A binder for the bacterial tRNA-modification protein TsaE faces a mixed chemical problem. The site interleaves aromatic and aliphatic side chains with carboxylates and arginines across helices, strands and loops, so a partner must cover nonpolar surface while satisfying the charges beside it.

Target sequence: MNVFLADEAETLAFAGRFFAERVRPGWVVYLHGQLGAGKTTFVRGCLRATGYQGIVKSPTYTLVEEYRLDNGLTLYHFDLYRLNDSSELEWMGIRDYFRPDSIAFIEWPERGAGLLPAPDAEVALKPQGQGRVIGLTEASSTTAD

Starting 65-residue minibinder: MSAEEELRRLLRKGRAEAYALYRQSKDKKKAKEYAEAGHEAVEAKNYALFFRILAEFKRDVERSQ

A model of the two together, with the target as the first chain:
């Protein structure tokens, strides 16, 4: 599905609804889009839906940021933008993050191709005018390509 | 929390720390050697060796700062 979002506030709200209504324990969500397209804002919106009120910024240098949720789940936010070699994912033991009691949001997932699990959902953000268009695809839906 | 789950959590945090040291290090060749040795130790389930490597890596990075 494609949805136009006029600004950051609408992006936060859409992300919060998506998280509350669709995301389930164990999910892996890929985030696509150019720098500044709103990927980190989307993650912030999801985290706000859990009651988290702290700072959310992309873990560009650390690769992963961990958020312990009130319901016992753990949310992992990955940013693979600065990945130099996919073996770096092996060194950090990335496969151990994808567990039934976790939820993972991965920015720049193409940088980890071959080492990431298949996504349960993919979110693509593309700037359009003063806003952005969000494309959302779930694994249980049709995969035209 | 089970002992297995706690070990898994400690290893996850330790591997994240090793990666951060790798990114921080000015000597990338040596840092890569530490990172690879640590990974191999975990794959061999030699966790005592992994944490020893991590401690040595941390000291090495601190000396080069």
């Amino acid at each position: 599905m494609n949805v136009f979002l006029a600004d950051e506030a609408e992006t936060l709200a859409f992300a919060g609804r998506f998280f509350a209504e669709r995301v389930r324990p164990g999910w892996v969500v890929y985030l696509h889009g150019q720098l500044g397209a709103g990927k980190t804002t989307f993650v912030r919106g999801c985290l706000r839906a859990t009651g988290y009120q702290g700072i959310v910024k992309s873990p560009t240098y650390t690769l992963v940021e961990e958020y312990r949720l009130d319901n016992g789940l753990t949310l992992y936010h990955f940013d693979l933008y600065r990945l130099n070699d996919s073996s770096e994912l092996e060194w950090m033991g990335i496969r151990d993050y994808f567990r039934p009691d976790s939820i993972a949001f991965i920015e720049w997932p193409e940088r980890g191709a071959g080492l990431l699990p298949a996504p349960d959902a993919e979110v693509a953000l593309k700037p359009q005018g003063q806003g952005r268009v969000i494309g959302l695809t779930e694994a249980s839906s049709t995969t035209a390509d | 929390m089970s002992a297995e789950e706690e070990l898994r959590r400690l290893l996850r945090k330790g591997r994240a720390e090793a990666y951060a040291l790798y990114r921080q290090s000015k000597d990338k060749k040596k840092a890569k050697e530490y990172a690879e040795a640590g990974h191999e130790a975990v794959e061999a389930k030699n966790y005592a060796l992994f944490f020893r490597i991590l401690a040595e890596f941390k000291r090495d990075v601190e000396r080069s700062q």

All structures and binding outcomes here come from computation, and none has been measured. Each candidate carries substitutions in the binder and is compared with the template, the best design up to that point.

## Candidate 1

For R8->K, R23->S and H39->R together, the predicted effect on binding is unfavorable. The model cannot place this variant reliably. In the template, binder R8 lies against target R99, while R23 and H39 hydrogen-bond to the backbone of target R82 and E90, respectively. Serine is probably too short to replace R23, but no single cause can be assigned.

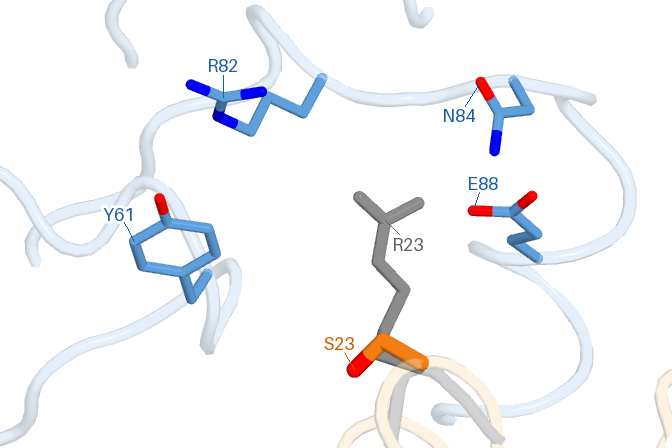
R23->S, laid onto the earlier design's pose near target R82 and E88, with the old side chain gray, the new one orange and target residues blue. Each close-up shows one of several predicted models, with close polar atoms joined by dashes; some don't hold up in repeat predictions, and the text doesn't count them.

## Candidate 2

According to the prediction, the K32->R variant binds better than the template. On the binder's second helix, lysine only packs against target W91, whereas arginine also forms a salt bridge with target D85. Its flat guanidinium group plausibly suits an indole next to a carboxylate. This becomes the template.

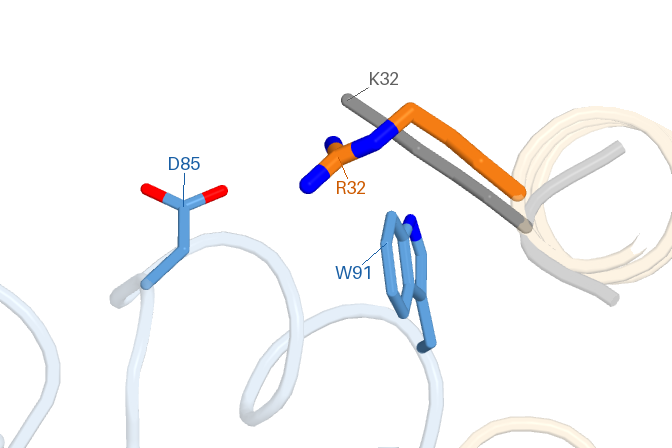
K32->R with target D85 and W91.

## Candidate 3

The modelled effect of R8->E, R12->K and R15->K is strongly detrimental. No dependable pose emerges. On the first helix, R12 normally contacts target Y76 and Y97, and R15 bonds to target D96 and the backbone of E90 and W91. Lysine preserves charge but may not reproduce arginine's spread of hydrogen bonds. Any benefit from an acid near target R99 is hidden.

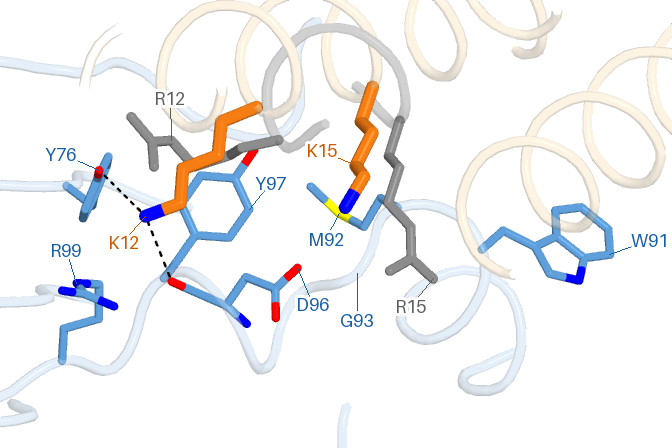
R15->K and R12->K with target Y76, W91, D96 and Y97.

## Candidate 4

Relative to the template, R15->K with Y22->F makes the predicted interaction much weaker. The binding geometry is left uncertain. Phenylalanine retains the ring that rests on target E88 and W91, so suspicion falls more on the loss of R15's polar network, although the pair is not separated.

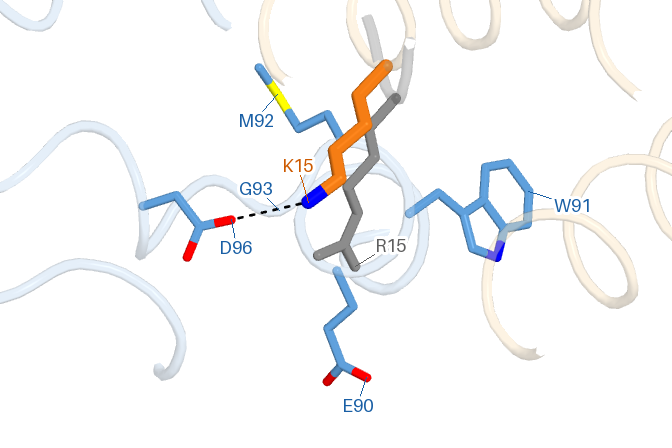
R15->K with target E90, W91 and D96.

## Candidate 5

Y22->R with R23->N has an unfavorable predicted effect on binding. No convincing complex is obtained. Removing R23 takes a positive charge away from target R82, but Y22 also gives up its aromatic packing on target E88 and W91, which may cost more.

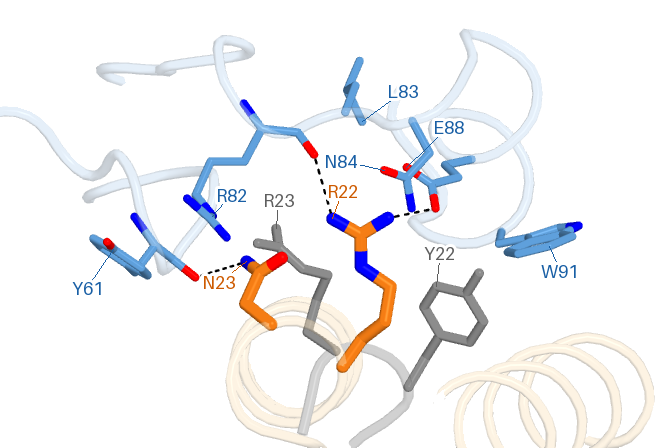
Y22->R and R23->N with target R82, E88 and W91.

## Candidate 6

The R8->Y, Y22->R variant is predicted to bind far worse than the template. Its placement is unresolved. Tyrosine removes the like-charge pairing with target R99, yet arginine at binder position 22 again accompanies a loss, suggesting that nearby acids do not make it a substitute for the ring.

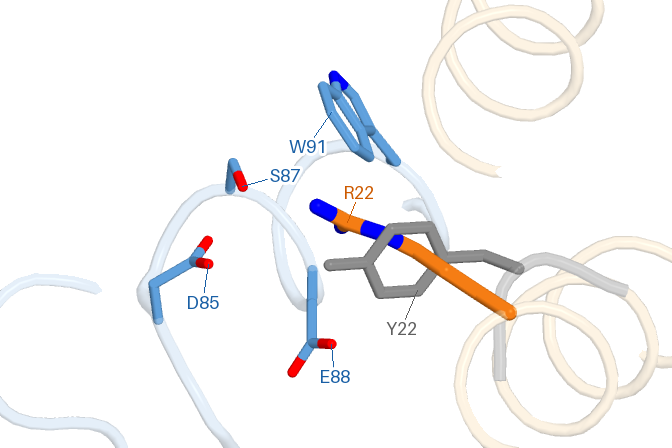
Y22->R with target D85, E88 and W91.

## Candidate 7

The computed effect of R32->K, A35->K and A44->S is severely detrimental. The model settles on no trustworthy arrangement. The reversion undoes the arginine that bridges to target D85, and K35 puts a charge where alanine touches target W91, possibly a further penalty. Binder A44 has no stable contact to lose.

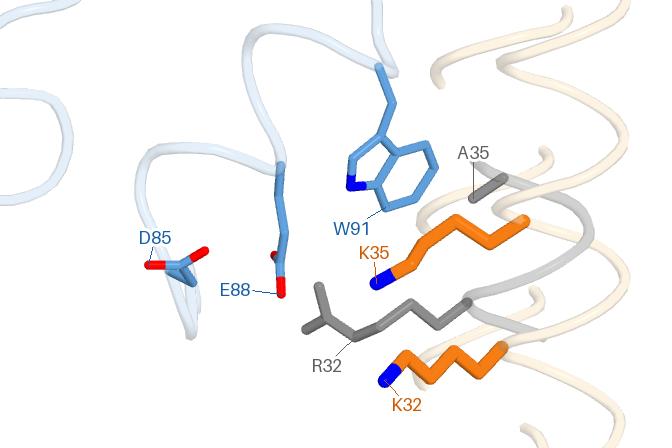
A35->K and R32->K with target D85, E88 and W91.

## Candidate 8

R12->F, Y19->G and E36->N together make the modelled interaction much weaker. The pose cannot be established. Phenylalanine cannot keep R12's hydrogen bond to target Y76, and E36's packing on target W91 is put at risk. Glycine removes the side chain covering target L63 and E88 and may also destabilize the helix.

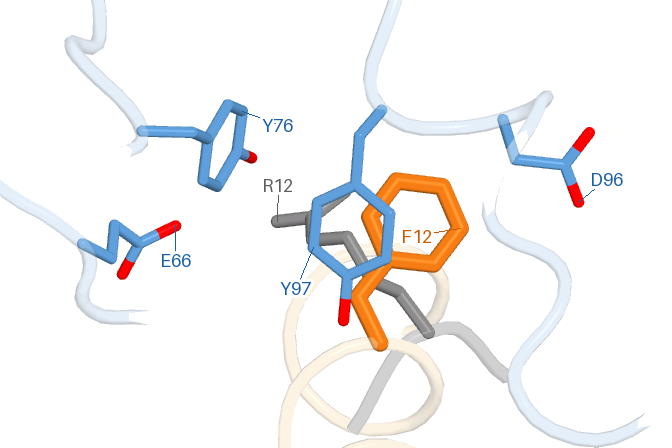
R12->F with target E66, Y76 and Y97.

## Candidate 9

For R15->Y, R32->M and A35->L, the predicted effect is highly unfavorable. No reliable docking results. All three original residues adjoin target W91, and the arginines form salt bridges with target D96 and D85. Extra hydrophobic surface apparently does not repay the loss of those charges.

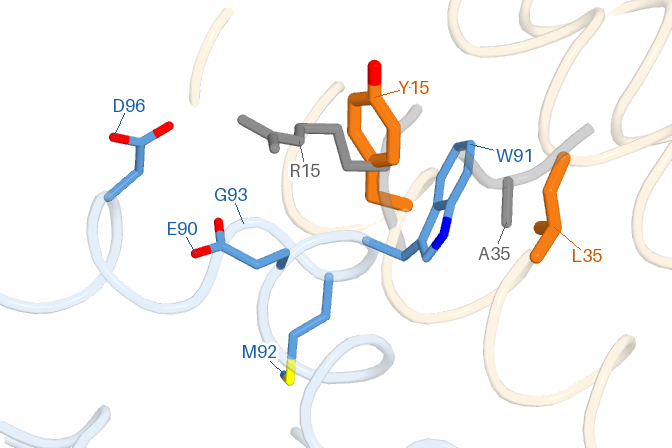
R15->Y and A35->L with target W91, M92 and D96.

## Candidate 10

According to the prediction, the A20->V variant binds better than the template. Alanine has no persistent contact, but valine reaches T62 in a target loop, and binder Y19 now packs there too. The added methyl groups probably fill a small gap. V20 is carried forward.

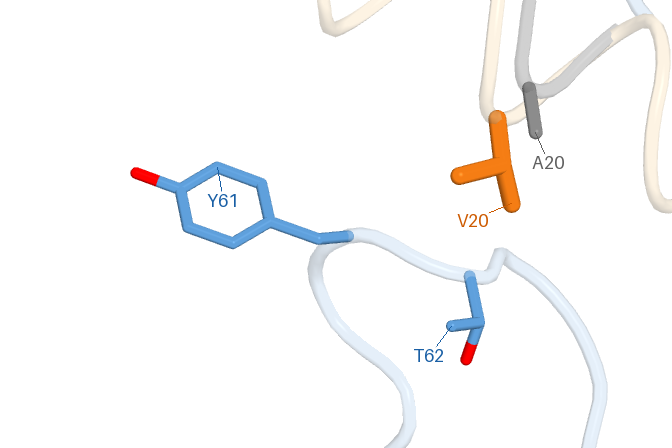
A20->V with target Y61 and T62.

## Candidate 11

The effect of R8->E, R12->K and A16->M on predicted binding is strongly detrimental. The complex is too uncertain to inspect. Lysine may weaken R12's hold on target Y76 and Y97, and methionine may crowd a position where alanine just grazes Y97. The reversed charge near target R99 again brings no rescue.

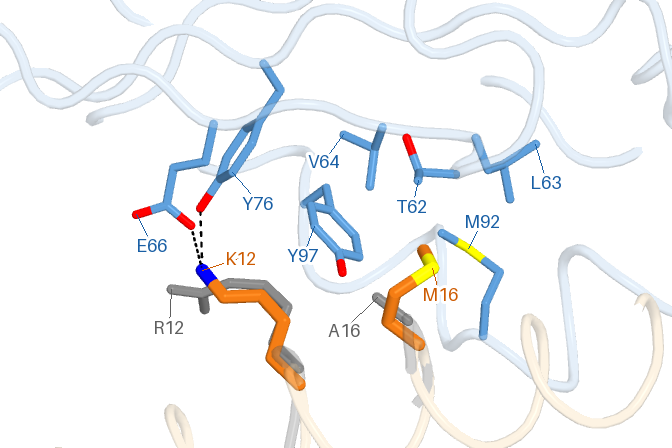
R12->K and A16->M with target V64, Y76, M92 and Y97.

## Candidate 12

Relative to the template, Y19->W with E43->L makes the computed interaction weaker. Tryptophan keeps the contacts with target L63 and E88 but exchanges T62 for R82 and L83. Binder R12 stops packing on target Y76, while binder R9 gains a salt bridge to target E66 but approaches R68. L43 stays off the interface, so the larger ring may be shifting the helix.

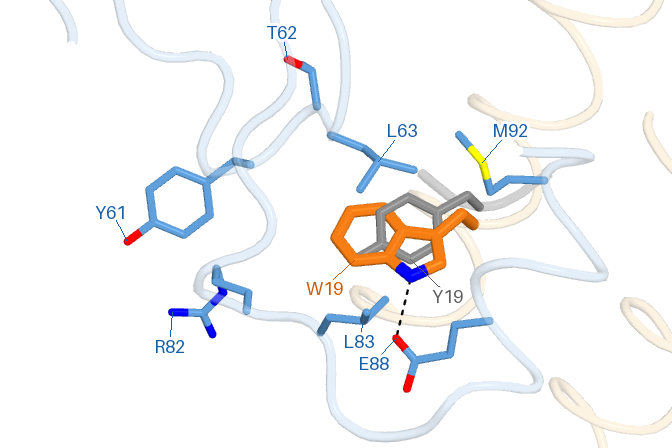
Y19->W with target T62, L63, R82, L83 and E88.

## Candidate 13

K13->E with A35->V has a very unfavorable predicted effect. The model finds no credible binding mode. K13 forms a salt bridge with target E66 in the template, so glutamate would turn attraction into repulsion. Branched valine might also fit poorly against target W91.

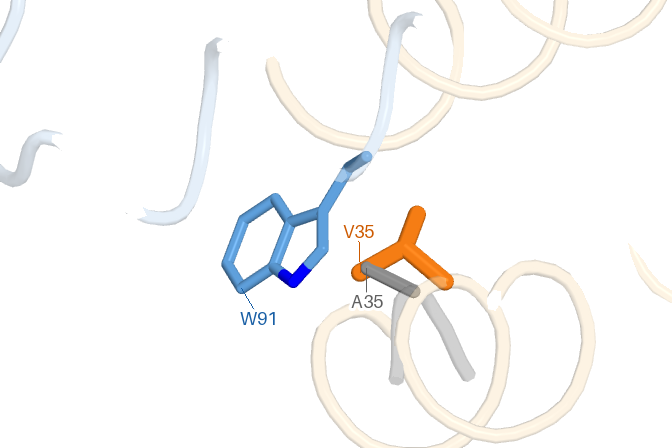
A35->V with target W91.

## Candidate 14

The R9->Y, A35->M variant is predicted to bind better than the template. Y9 brushes target E66, where arginine had no steady contact, and M35 takes over the packing on target W91. Binder E36 gains a hydrogen bond to W91, and Y19 reaches target M92. Flexible methionine plausibly molds to the indole, though credit is shared. Both substitutions enter the template.

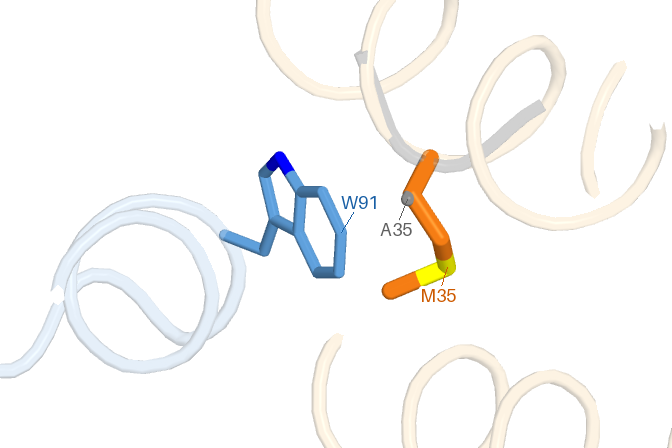
A35->M with target W91.

## Candidate 15

The modelled effect of Y9->F with R12->Y is strongly detrimental. Its orientation on the target is indeterminate. Y9 only skims target E66, whereas R12 now forms a salt bridge with it besides contacting target Y76 and Y97. A rigid ring at position 12 is the likelier problem.

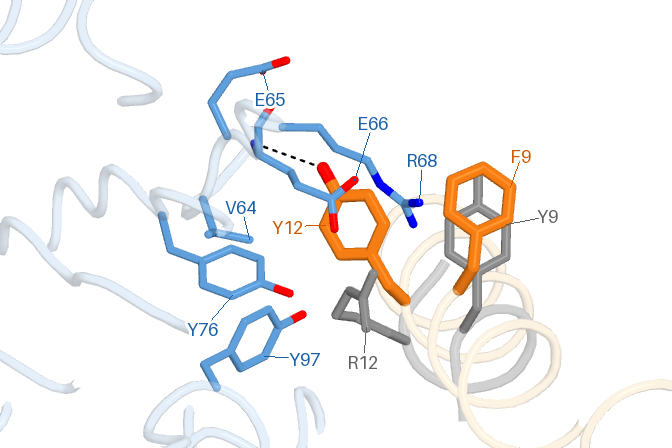
R12->Y and Y9->F with target E66, Y76 and Y97.

## Candidate 16

A16->V, E36->D and E43->L together make the predicted interaction stronger. V16 packs on target T62 and M92, which alanine scarcely reaches. D36 keeps the hydrogen bond to target W91 without the packing, and L43 makes no lasting contact. Binder V20 and R32 gain target Y61 and S87, respectively, while the K13 salt bridge and R15's bond to target E90 lapse. Better nonpolar filling may outweigh these losses, and all three are adopted.

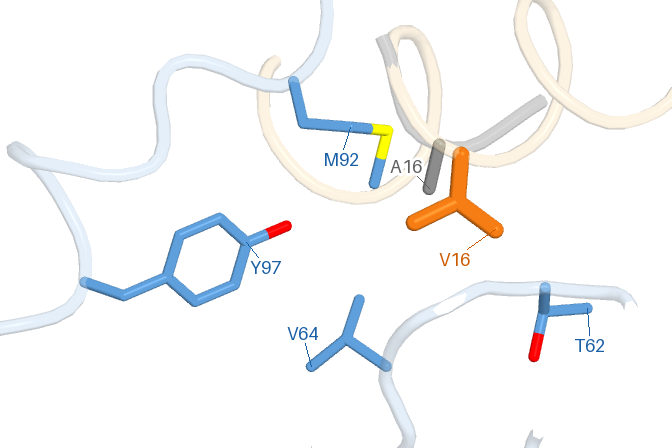
A16->V with target T62 and M92.

## Candidate 17

For R12->K alone, the predicted effect is unfavorable. Lysine keeps the hydrogen bond to target Y76 and the packing on Y97, but loses the E66 salt bridge and the packing on Y76. Binder V16 also leaves target T62. Positive charge alone appears insufficient here.

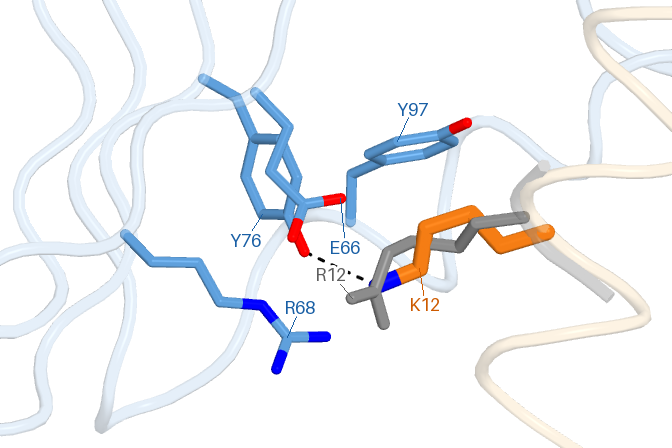
R12->K with target E66, Y76 and Y97.

## Candidate 18

According to the prediction, the V16->A, Y19->V, R23->Q variant binds better than the template. V19 gives up target T62 and the hydrogen bond to E88, but keeps packing on L63, E88 and M92 and adds W91. Q23 supplies a bond to E88 instead and packs on target R82 without charge repulsion. A16 makes only light contacts.

Binder Y22 gains a hydrogen bond to target D85, R12's backbone bonds to target Y97, and R15 recovers target E90. Contacts with target Y61 and S87 fade, as does binder H39's bond to E90. The smaller side chains may let the helix seat differently, and the set becomes the template.

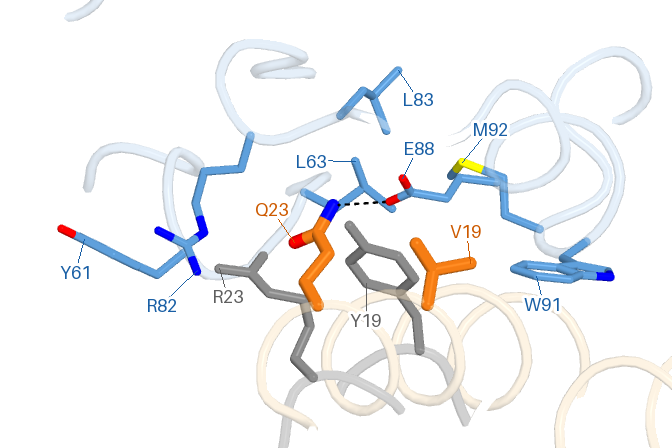
Y19->V and R23->Q with target L63, R82, E88 and W91.

## Candidate 19

The effect of R12->M on predicted binding is about neutral. Methionine loses the salt bridge to target E66 and the hydrogen bond to Y76, but packs on both Y76 and Y97 and retains the backbone bond. Binder E6 and Y9 gain contacts with target R68, and Y9 with target T74, possibly compensating. Since lysine loses the Y76 packing, covering both rings may matter more than charge. The template keeps R12.

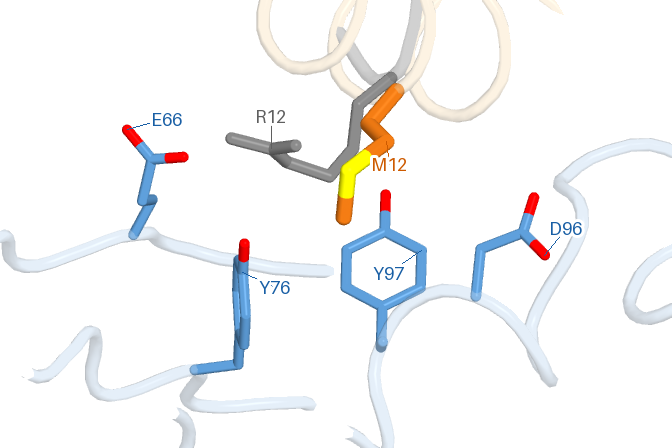
R12->M with target E66, Y76 and Y97.

## What the predictions favor

Candidate 18 is the best design overall, with a confidently modelled interface and far better predicted binding than the start.

Final sequence: MSAEEELRYLLRKGRAEAVVLYQQSKDKKKAREYMDAGHEAVLAKNYALFFRILAEFKRDVERSQ

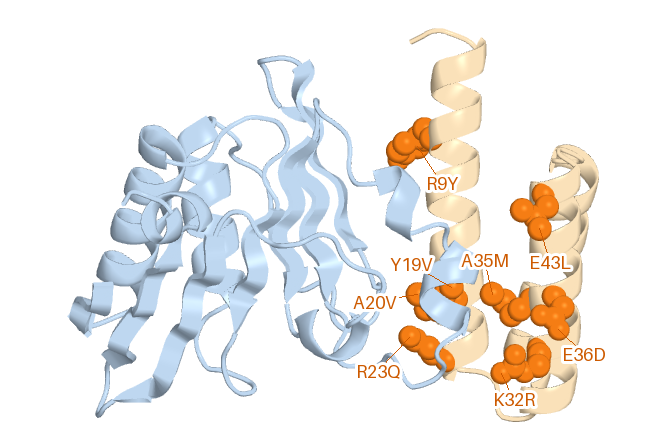
The final complex, with the target pale blue, the binder pale orange and side chains that differ from the start as orange spheres.

The predictions favor enclosing target W91 with binder V19, Y22, R32, M35 and H39 while pairing the surrounding acids. Arginine at 32 reaches target D85 and outperforms lysine. Arginine at 15 engages target D96 and nearby backbone, and every candidate replacing it fares much worse, though always with other substitutions. Position 12 needs a long, flexible side chain across target Y76 and Y97, either arginine or methionine.

Along the first helix, the model favors valine at 20 against target T62 and, as a set, alanine at 16, valine at 19 and neutral glutamine at 23 between target R82 and E88. Tyrosine at 9, against target E66, arrives together with M35.

The clearest substitution to avoid is lysine at 12 or 32. On weaker evidence from combined changes, the predictions also disfavor rings at 12, an acid at 13, glycine or tryptophan at 19, arginine at 22, and lysine or branched side chains at 35.